# Side-chain replacements in a minibinder for ribosomal protein uL13

The target is the bacterial large ribosomal subunit protein uL13.

Target sequence: MKRKKQVANIVVRAVHEIDAAGRAPGRVATEVAMILRGKNKADFSPHIDNGDNVVVLNTSKLKFTGKKLVQKDYRYHTLYPGGLKKTSMKKVFENNPTDVIKKAVYGMLPKNRLREEMMKRLTIKA

Starting binder sequence: SEFPDRLYNLIAFLYYLLYEVRKEPRLMRRVVRELYRILRRLNRLMRRMERAGGRPDEDARREYRRLERELYDIYEEIENA

Folding the sequences together gives this model.
Amino acid sequence: MKRKKQVANIVVRAVHEIDAAGRAPGRVATEVAMILRGKNKADFSPHIDNGDNVVVLNTSKLKFTGKKLVQKDYRYHTLYPGGLKKTSMKKVFENNPTDVIKKAVYGMLPKNRLREEMMKRLTIKA
Amino acid sequence: SEFPDRLYNLIAFLYYLLYEVRKEPRLMRRVVRELYRILRRLNRLMRRMERAGGRPDEDARREYRRLERELYDIYEEIENA
Repeated sequence: MKRKKQVANIVVRAVHEIDAAGRAPGRVATEVAMILRGKNKADFSPHIDNGDNVVVLNTSKLKFTGKKLVQKDYRYHTLYPGGLKKTSMKKVFENNPTDVIKKAVYGMLPKNRLREEMMKRLTIKA
Repeated sequence: SEFPDRLYNLIAFLYYLLYEVRKEPRLMRRVVRELYRILRRLNRLMRRMERAGGRPDEDARREYRRLERELYDIYEEIENA
């Protein structure tokens, strides 16, 4: 008789659509990471990849906030109070929204060999 | 309110920077360590904000401003490297 174990783990993967319009990039990335990890599922196990597929829509319409507060603090600590660094952060979010989400999700996933498979289940549309 | 959104965006920016600097880990090892130190503080601030229902007290706002300043200083360091 073969060794009795649950070796053939057939994972059923749903598809989640996330509308990013008007949402903060960080909130979207956190939600995506949770779903890719399967952490939203009752049978979550950190060593078993039971995560779902995620499609992120409308990333061109992400919401950037915090502009005024950032500019104030940055002005105090630099010789160029026009906020070159603040402009750069805003520029990164506005010009590379798909890239920002993708890289943020990558950083939020567990640093193990399952991460690449989780990322394959992520589709990001502008 | 806008405070939770600002915190989430700062975390996303930090991970973006982590991704870029990890392409050259030998040159950026100290920067990576500093970014992880900031990330731990941001995560703690996030949990504190969540326990408070998304409404930061003055101490939370002060910590956010410190973390934001530290992250921008690191970003400038990366740009000048």

All structures and binding outcomes here are computed predictions, not measurements.

## Trial 1

What happens when the starting binder receives Y8→N and Y72→R?

Prediction: Predicted affinity is far lower, and the variant cannot be placed reliably. Binder Y8 originally rests on target G26 and R27, and binder Y72 on target K85, K86 and M89. Losing either ring, or adding positive charge near the lysines, could be responsible. The start remains the running best.

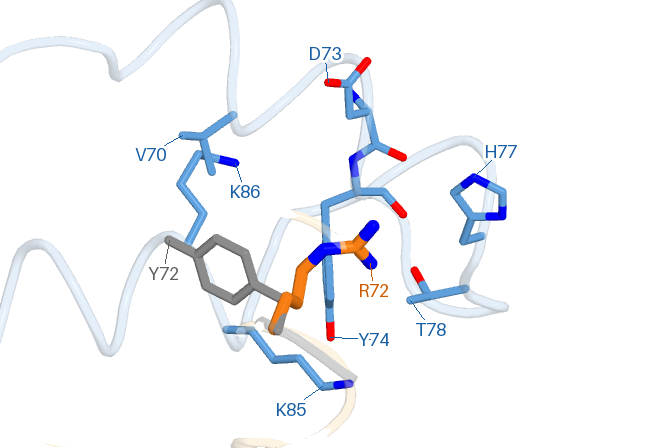
Y72→R overlaid on the earlier pose, with the old side chain gray, the new one orange and target residues, including K85 and K86, blue. Here and below, any dashes link polar atoms that lie close in one sampled model; only those that persist from model to model count as bonds in the text.

## Trial 2

How does the binder respond to Y15→W and Y16→E in helix 1?

Prediction: It is predicted to bind far worse, with no dependable pose. Binder Y15 originally covers target A104, G107 and M108, while binder Y16 meets target V92, V100 and K103. This largely nonpolar surface may suit glutamate poorly or lack room for tryptophan. Neither is kept.

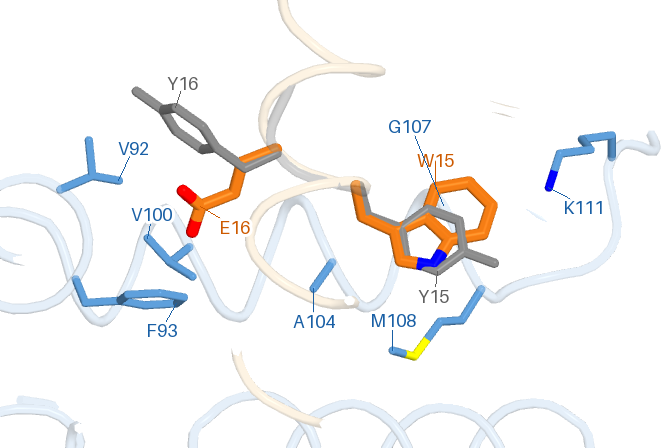
Y15→W and Y16→E overlaid on the earlier pose, near target V92, V100, A104 and M108.

## Trial 3

What do two methionines, E20→M and Y72→M, do?

Prediction: Predicted affinity is far higher, making this the running best. Binder E20 paired with target K103 but sat near the negative D99; binder M20 has no consistent partner. In helix 3, position 72 leaves target K85 and K86 for Y74, T87 and S88, keeping M89.

The binder shifts: its Y75 gains target V92, its D5 loses a salt bridge to target K63, and its K23 moves away from target K103. Reduced repulsion and a more adaptable side chain at 72 may both help, but neither replacement is isolated.

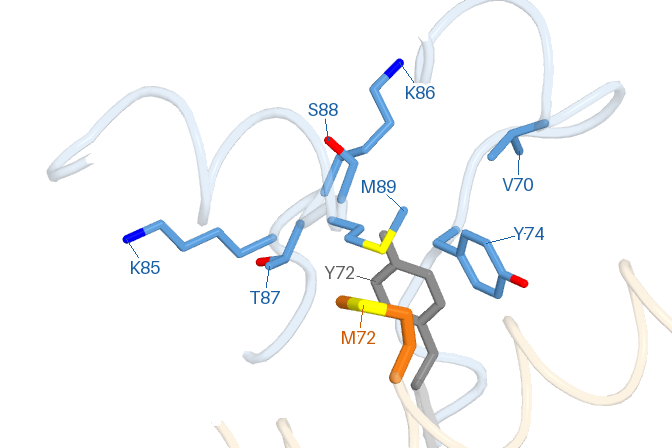
Y72→M among target Y74, K85, K86, T87, S88 and M89.

## Trial 4

With both methionines retained, what follows from P4→M and I11→R?

Prediction: The variant is predicted to bind better and becomes the running best. Position 4 only grazes target R27 before and after, and position 11 trades a faint contact with target M108 for one with T30. Binder K23 again approaches the similarly charged target K103. These contacts do not explain the gain.

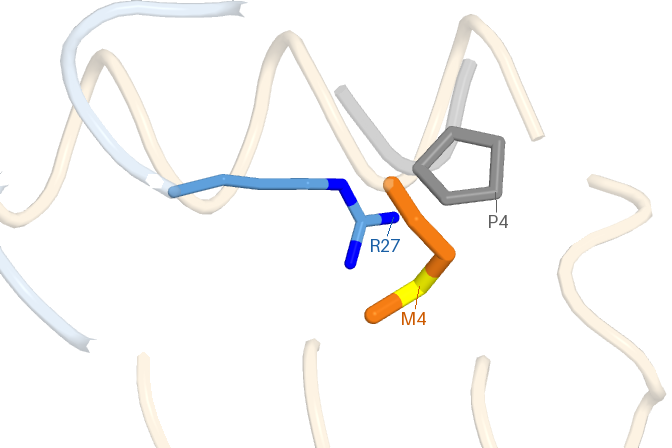
P4→M beside target R27.

## Trial 5

What is the effect of enlarging a helix 1 ring through F13→W?

Prediction: Predicted affinity is lower, so F13 stays. Both rings contact target M89, V92 and F93, but binder L10 loses target M89 and binder M72 loses target T87. The larger ring may displace its neighbors, outweighing any relief as binder K23 leaves target K103.

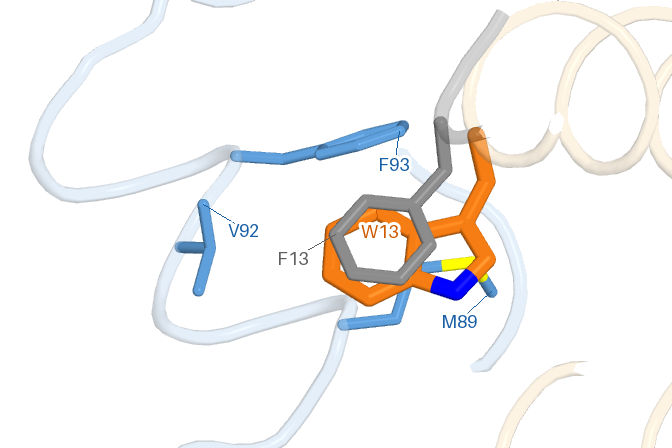
F13→W against target M89, V92 and F93.

## Trial 6

How do D5→Q and Y75→F fare together?

Prediction: The variant is predicted to bind far worse, its placement is uncertain, and it is dropped. Glutamine removes the charge behind binder D5's salt bridge to target R27. Phenylalanine removes the hydroxyl from binder Y75, which lies against target V92. Either loss could matter.

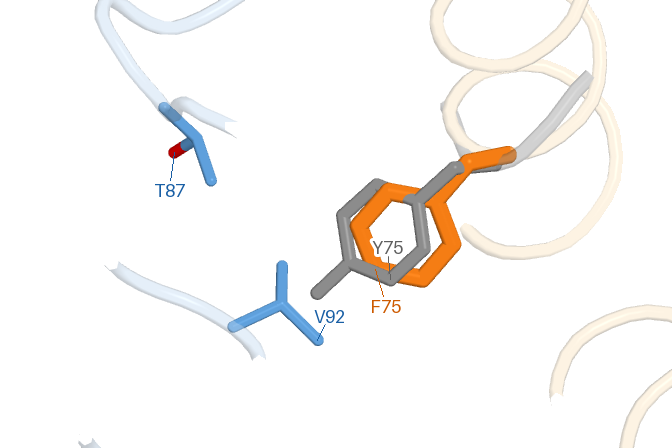
Y75→F overlaid on the earlier pose, near target T87 and V92.

## Trial 7

What results from N9→V with E68→Q?

Prediction: Predicted affinity is far lower, with no trustworthy pose, and neither is kept. Binder N9 sits against target P25 and hydrogen-bonds to the G26 backbone, whereas binder E68 only brushes target M89. Valine's side chain cannot make that bond, so it is the likelier cause, though untested alone.

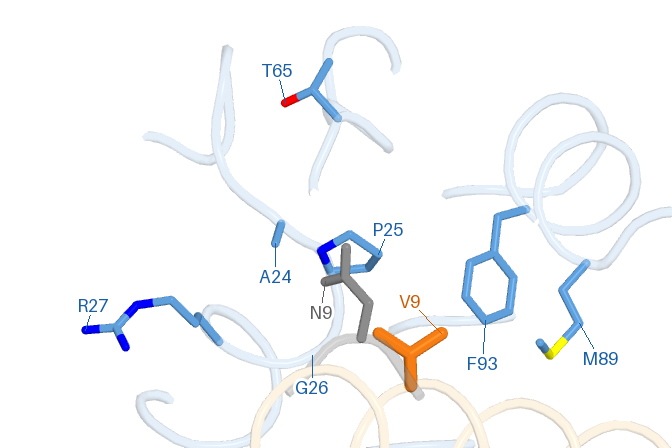
N9→V near target P25, G26 and T65.

## Trial 8

What do the helix 3 charge reversals E68→K and E76→K do?

Prediction: Predicted affinity is about the same, and the running best stands. Position 68 still skims target M89, while position 76 loses a marginal contact with target T87. Both seem too peripheral for charge to matter much.

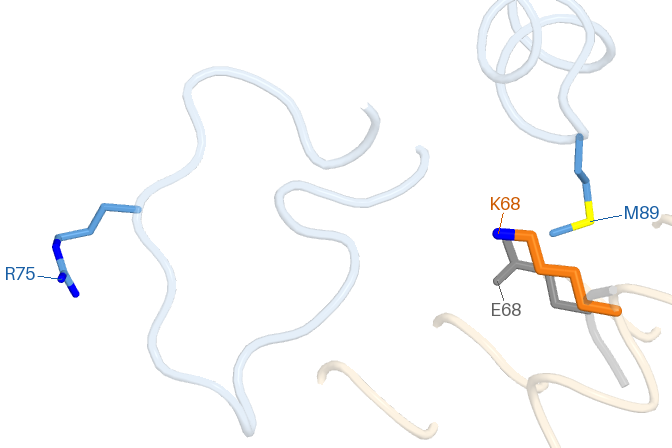
E68→K near target R75 and M89.

## Trial 9

How does the binder take A12→I and K23→Y?

Prediction: It is predicted to bind far worse and finds no reliable placement, so both are discarded. Tyrosine removes a positive charge near target K103, which might seem helpful. However, binder A12 lightly touches target G26, F93, A104 and M108, suggesting an enclosed space that branched isoleucine could overfill.

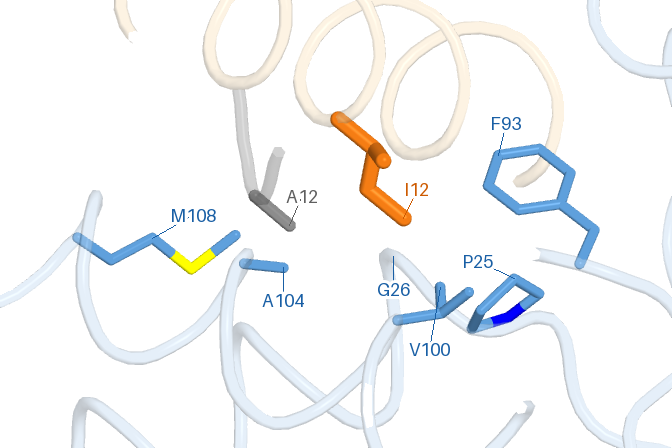
A12→I among target G26, F93, A104 and M108.

## Trial 10

What does Y16→F do on its own?

Prediction: Predicted affinity is far lower, and the pose becomes uncertain. Binder Y16, which stays, lies against target V92, V100 and K103. Only its hydroxyl is removed, so that group appears important, although the contacts show no hydrogen bond to explain why.

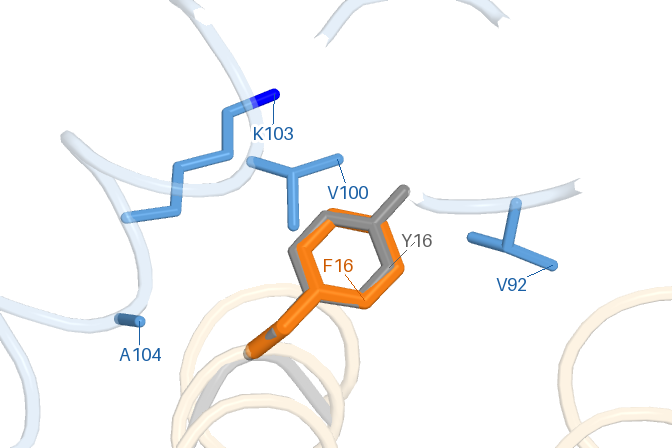
Y16→F overlaid on the earlier pose, near target V92, V100, K103 and A104.

## Trial 11

What comes of two tryptophans, D5→W and M72→W?

Prediction: This variant is predicted to bind far worse and has no convincing pose. Binder D5's salt bridge to target R27 is no longer possible, and a rigid ring may fit poorly where binder M72 follows target T87, S88 and M89. Neither is retained.

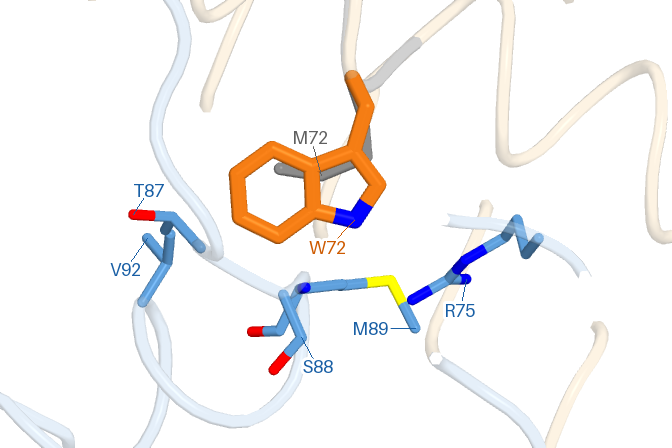
M72→W overlaid on the earlier pose, near target T87, S88 and M89.

## Trial 12

What is the effect of E24→H in the loop after helix 1?

Prediction: Predicted affinity is higher, and H24 joins the running best. Neither side chain contacts the target consistently, but binder Y16 gains target A104. The benefit is presumably indirect, perhaps a small adjustment in how helix 1 sits.

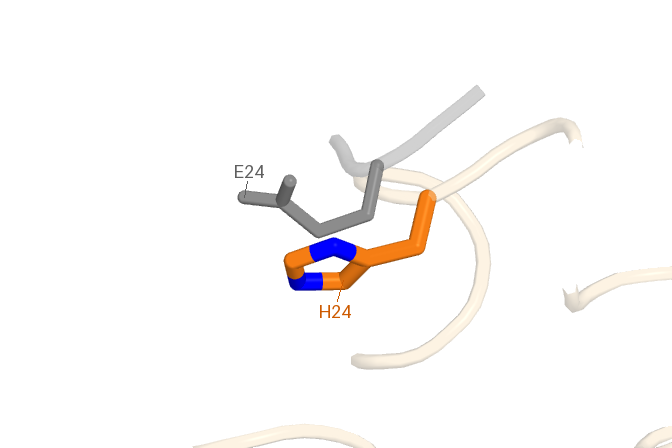
E24→H, with no target residue close enough to draw.

## Trial 13

How do F13→Y and E76→R compare with the running best?

Prediction: The variant is predicted to bind worse and is set aside. Position 13 keeps target M89 and F93 but loses V92, while position 76 swaps a glancing contact with target T87 for one with L84. Binder Y16 also loses target A104, and binder Y75 loses target T87. A hydroxyl may be unwelcome in the nonpolar patch, though arginine could contribute.

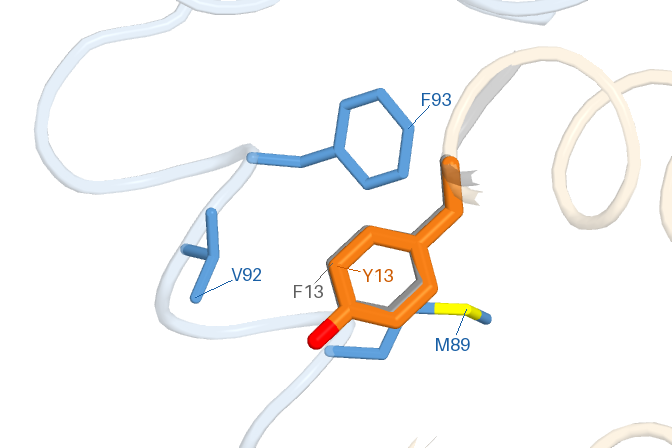
F13→Y against target M89, V92 and F93.

## Trial 14

What happens with M72→L alone?

Prediction: Predicted affinity is lower, so M72 stays. Methionine spans target T87, S88 and M89, but leucine reaches only S88. Since both are hydrophobic, methionine's length and flexibility probably make the difference.

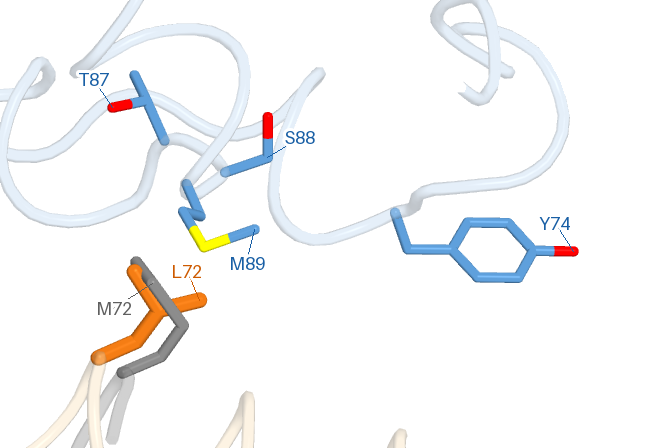
M72→L near target Y74, T87, S88 and M89.

## Trial 15

What do the adjacent replacements L10→Y and R11→I do?

Prediction: The variant is predicted to bind far worse, and neither carries forward. Position 10 adds target L69 to M89, and position 11 returns from grazing target T30 to grazing M108. The binder moves, separating its E2, Y16 and R22 from target T65, A104 and Y106, respectively. A local gain seems to cost contacts along the helix.

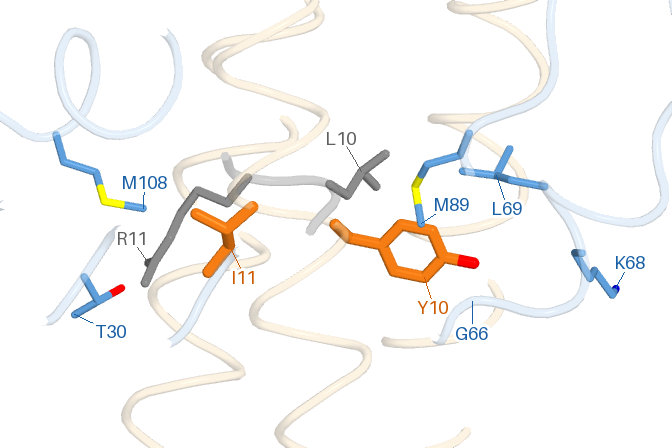
L10→Y and R11→I near target T30, L69, M89 and M108.

## Trial 16

What follows from Y16→L combined with M20→Y?

Prediction: Predicted affinity is far lower, leaving the running best unchanged. Binder L16 keeps target V100 and K103 but loses V92 and A104. Binder M20 by now rests on target K103, which its replacement hardly reaches. A tyrosine one turn along apparently cannot make up for the coverage lost at 16.

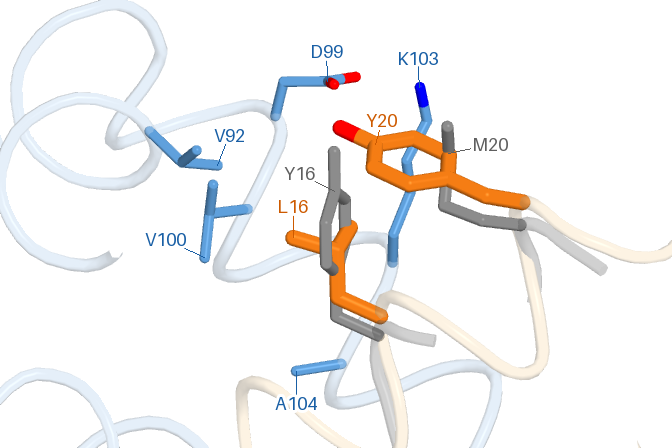
Y16→L and M20→Y near target V92, V100, K103 and A104.

## Trial 17

How does the binder fare with L10→F and F13→M?

Prediction: It is predicted to bind far worse, and both are rejected. Position 10 moves from target M89 to L69; position 13 keeps target M89 but trades V92 and F93 for L69.

In the altered pose, binder D5 forms a salt bridge with target K63, binder R11 hydrogen-bonds to target T30, and binder Y75 meets target Y74. Yet binder E2, Y16 and R22 lose the same contacts as in trial 15. The new interactions seem not to repay the lost packing.

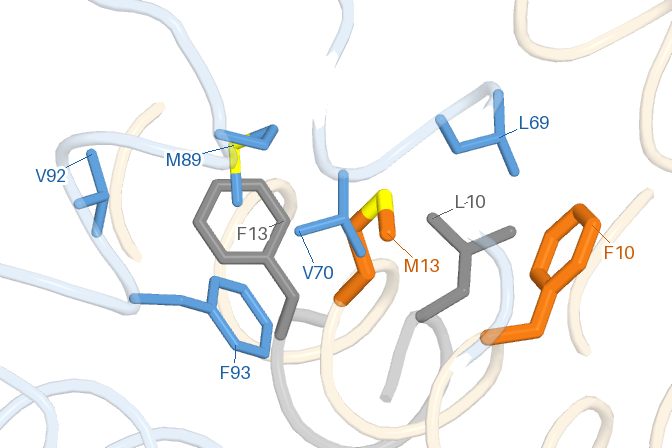
F13→M and L10→F near target L69, M89, V92 and F93.

## What the target wants from a binder

The overall best comes from trial 12. It carries P4→M, I11→R, E20→M, E24→H and Y72→M, and its predicted affinity is far higher than the start's.

Final binder sequence: SEFMDRLYNLRAFLYYLLYMVRKHPRLMRRVVRELYRILRRLNRLMRRMERAGGRPDEDARREYRRLERELMDIYEEIENA

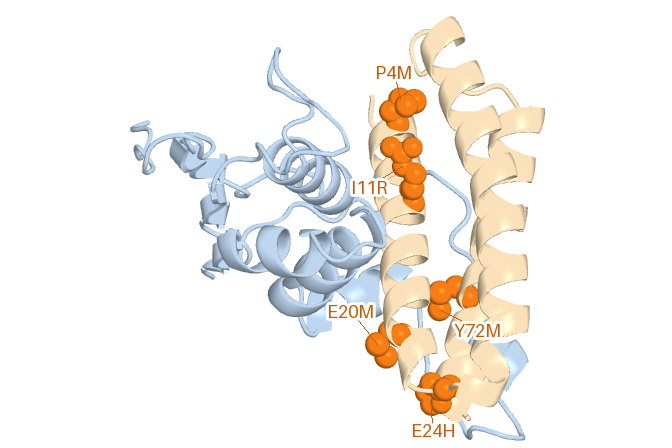
The whole final complex, with the target pale blue, the binder pale orange and side chains that differ from the start as orange spheres.

The predictions favor an aromatic face on helix 1, supported by helix 3. Single replacements give the clearest preferences: phenylalanine over tryptophan at binder position 13, against target M89, V92 and F93; tyrosine over phenylalanine at 16, against target V92, V100, K103 and A104; and methionine over leucine at 72, along target T87 to M89. Histidine is also favored over glutamate at 24, without steady contact.

Paired replacements give less certain guidance. They support keeping binder Y8, Y15 and Y75 for broad packing, L10 and M20 as nonaromatic hydrophobic contacts, and a small residue at 12. They also favor two polar anchors, binder D5 for target R27 and binder N9 for the target G26 backbone.

Charge reversal at binder positions 68 and 76 appears tolerated. The predictions weigh against removing the polar anchors, stripping the central rings or adding bulk at 10, 12, 13 and 72, even when a new contact appears.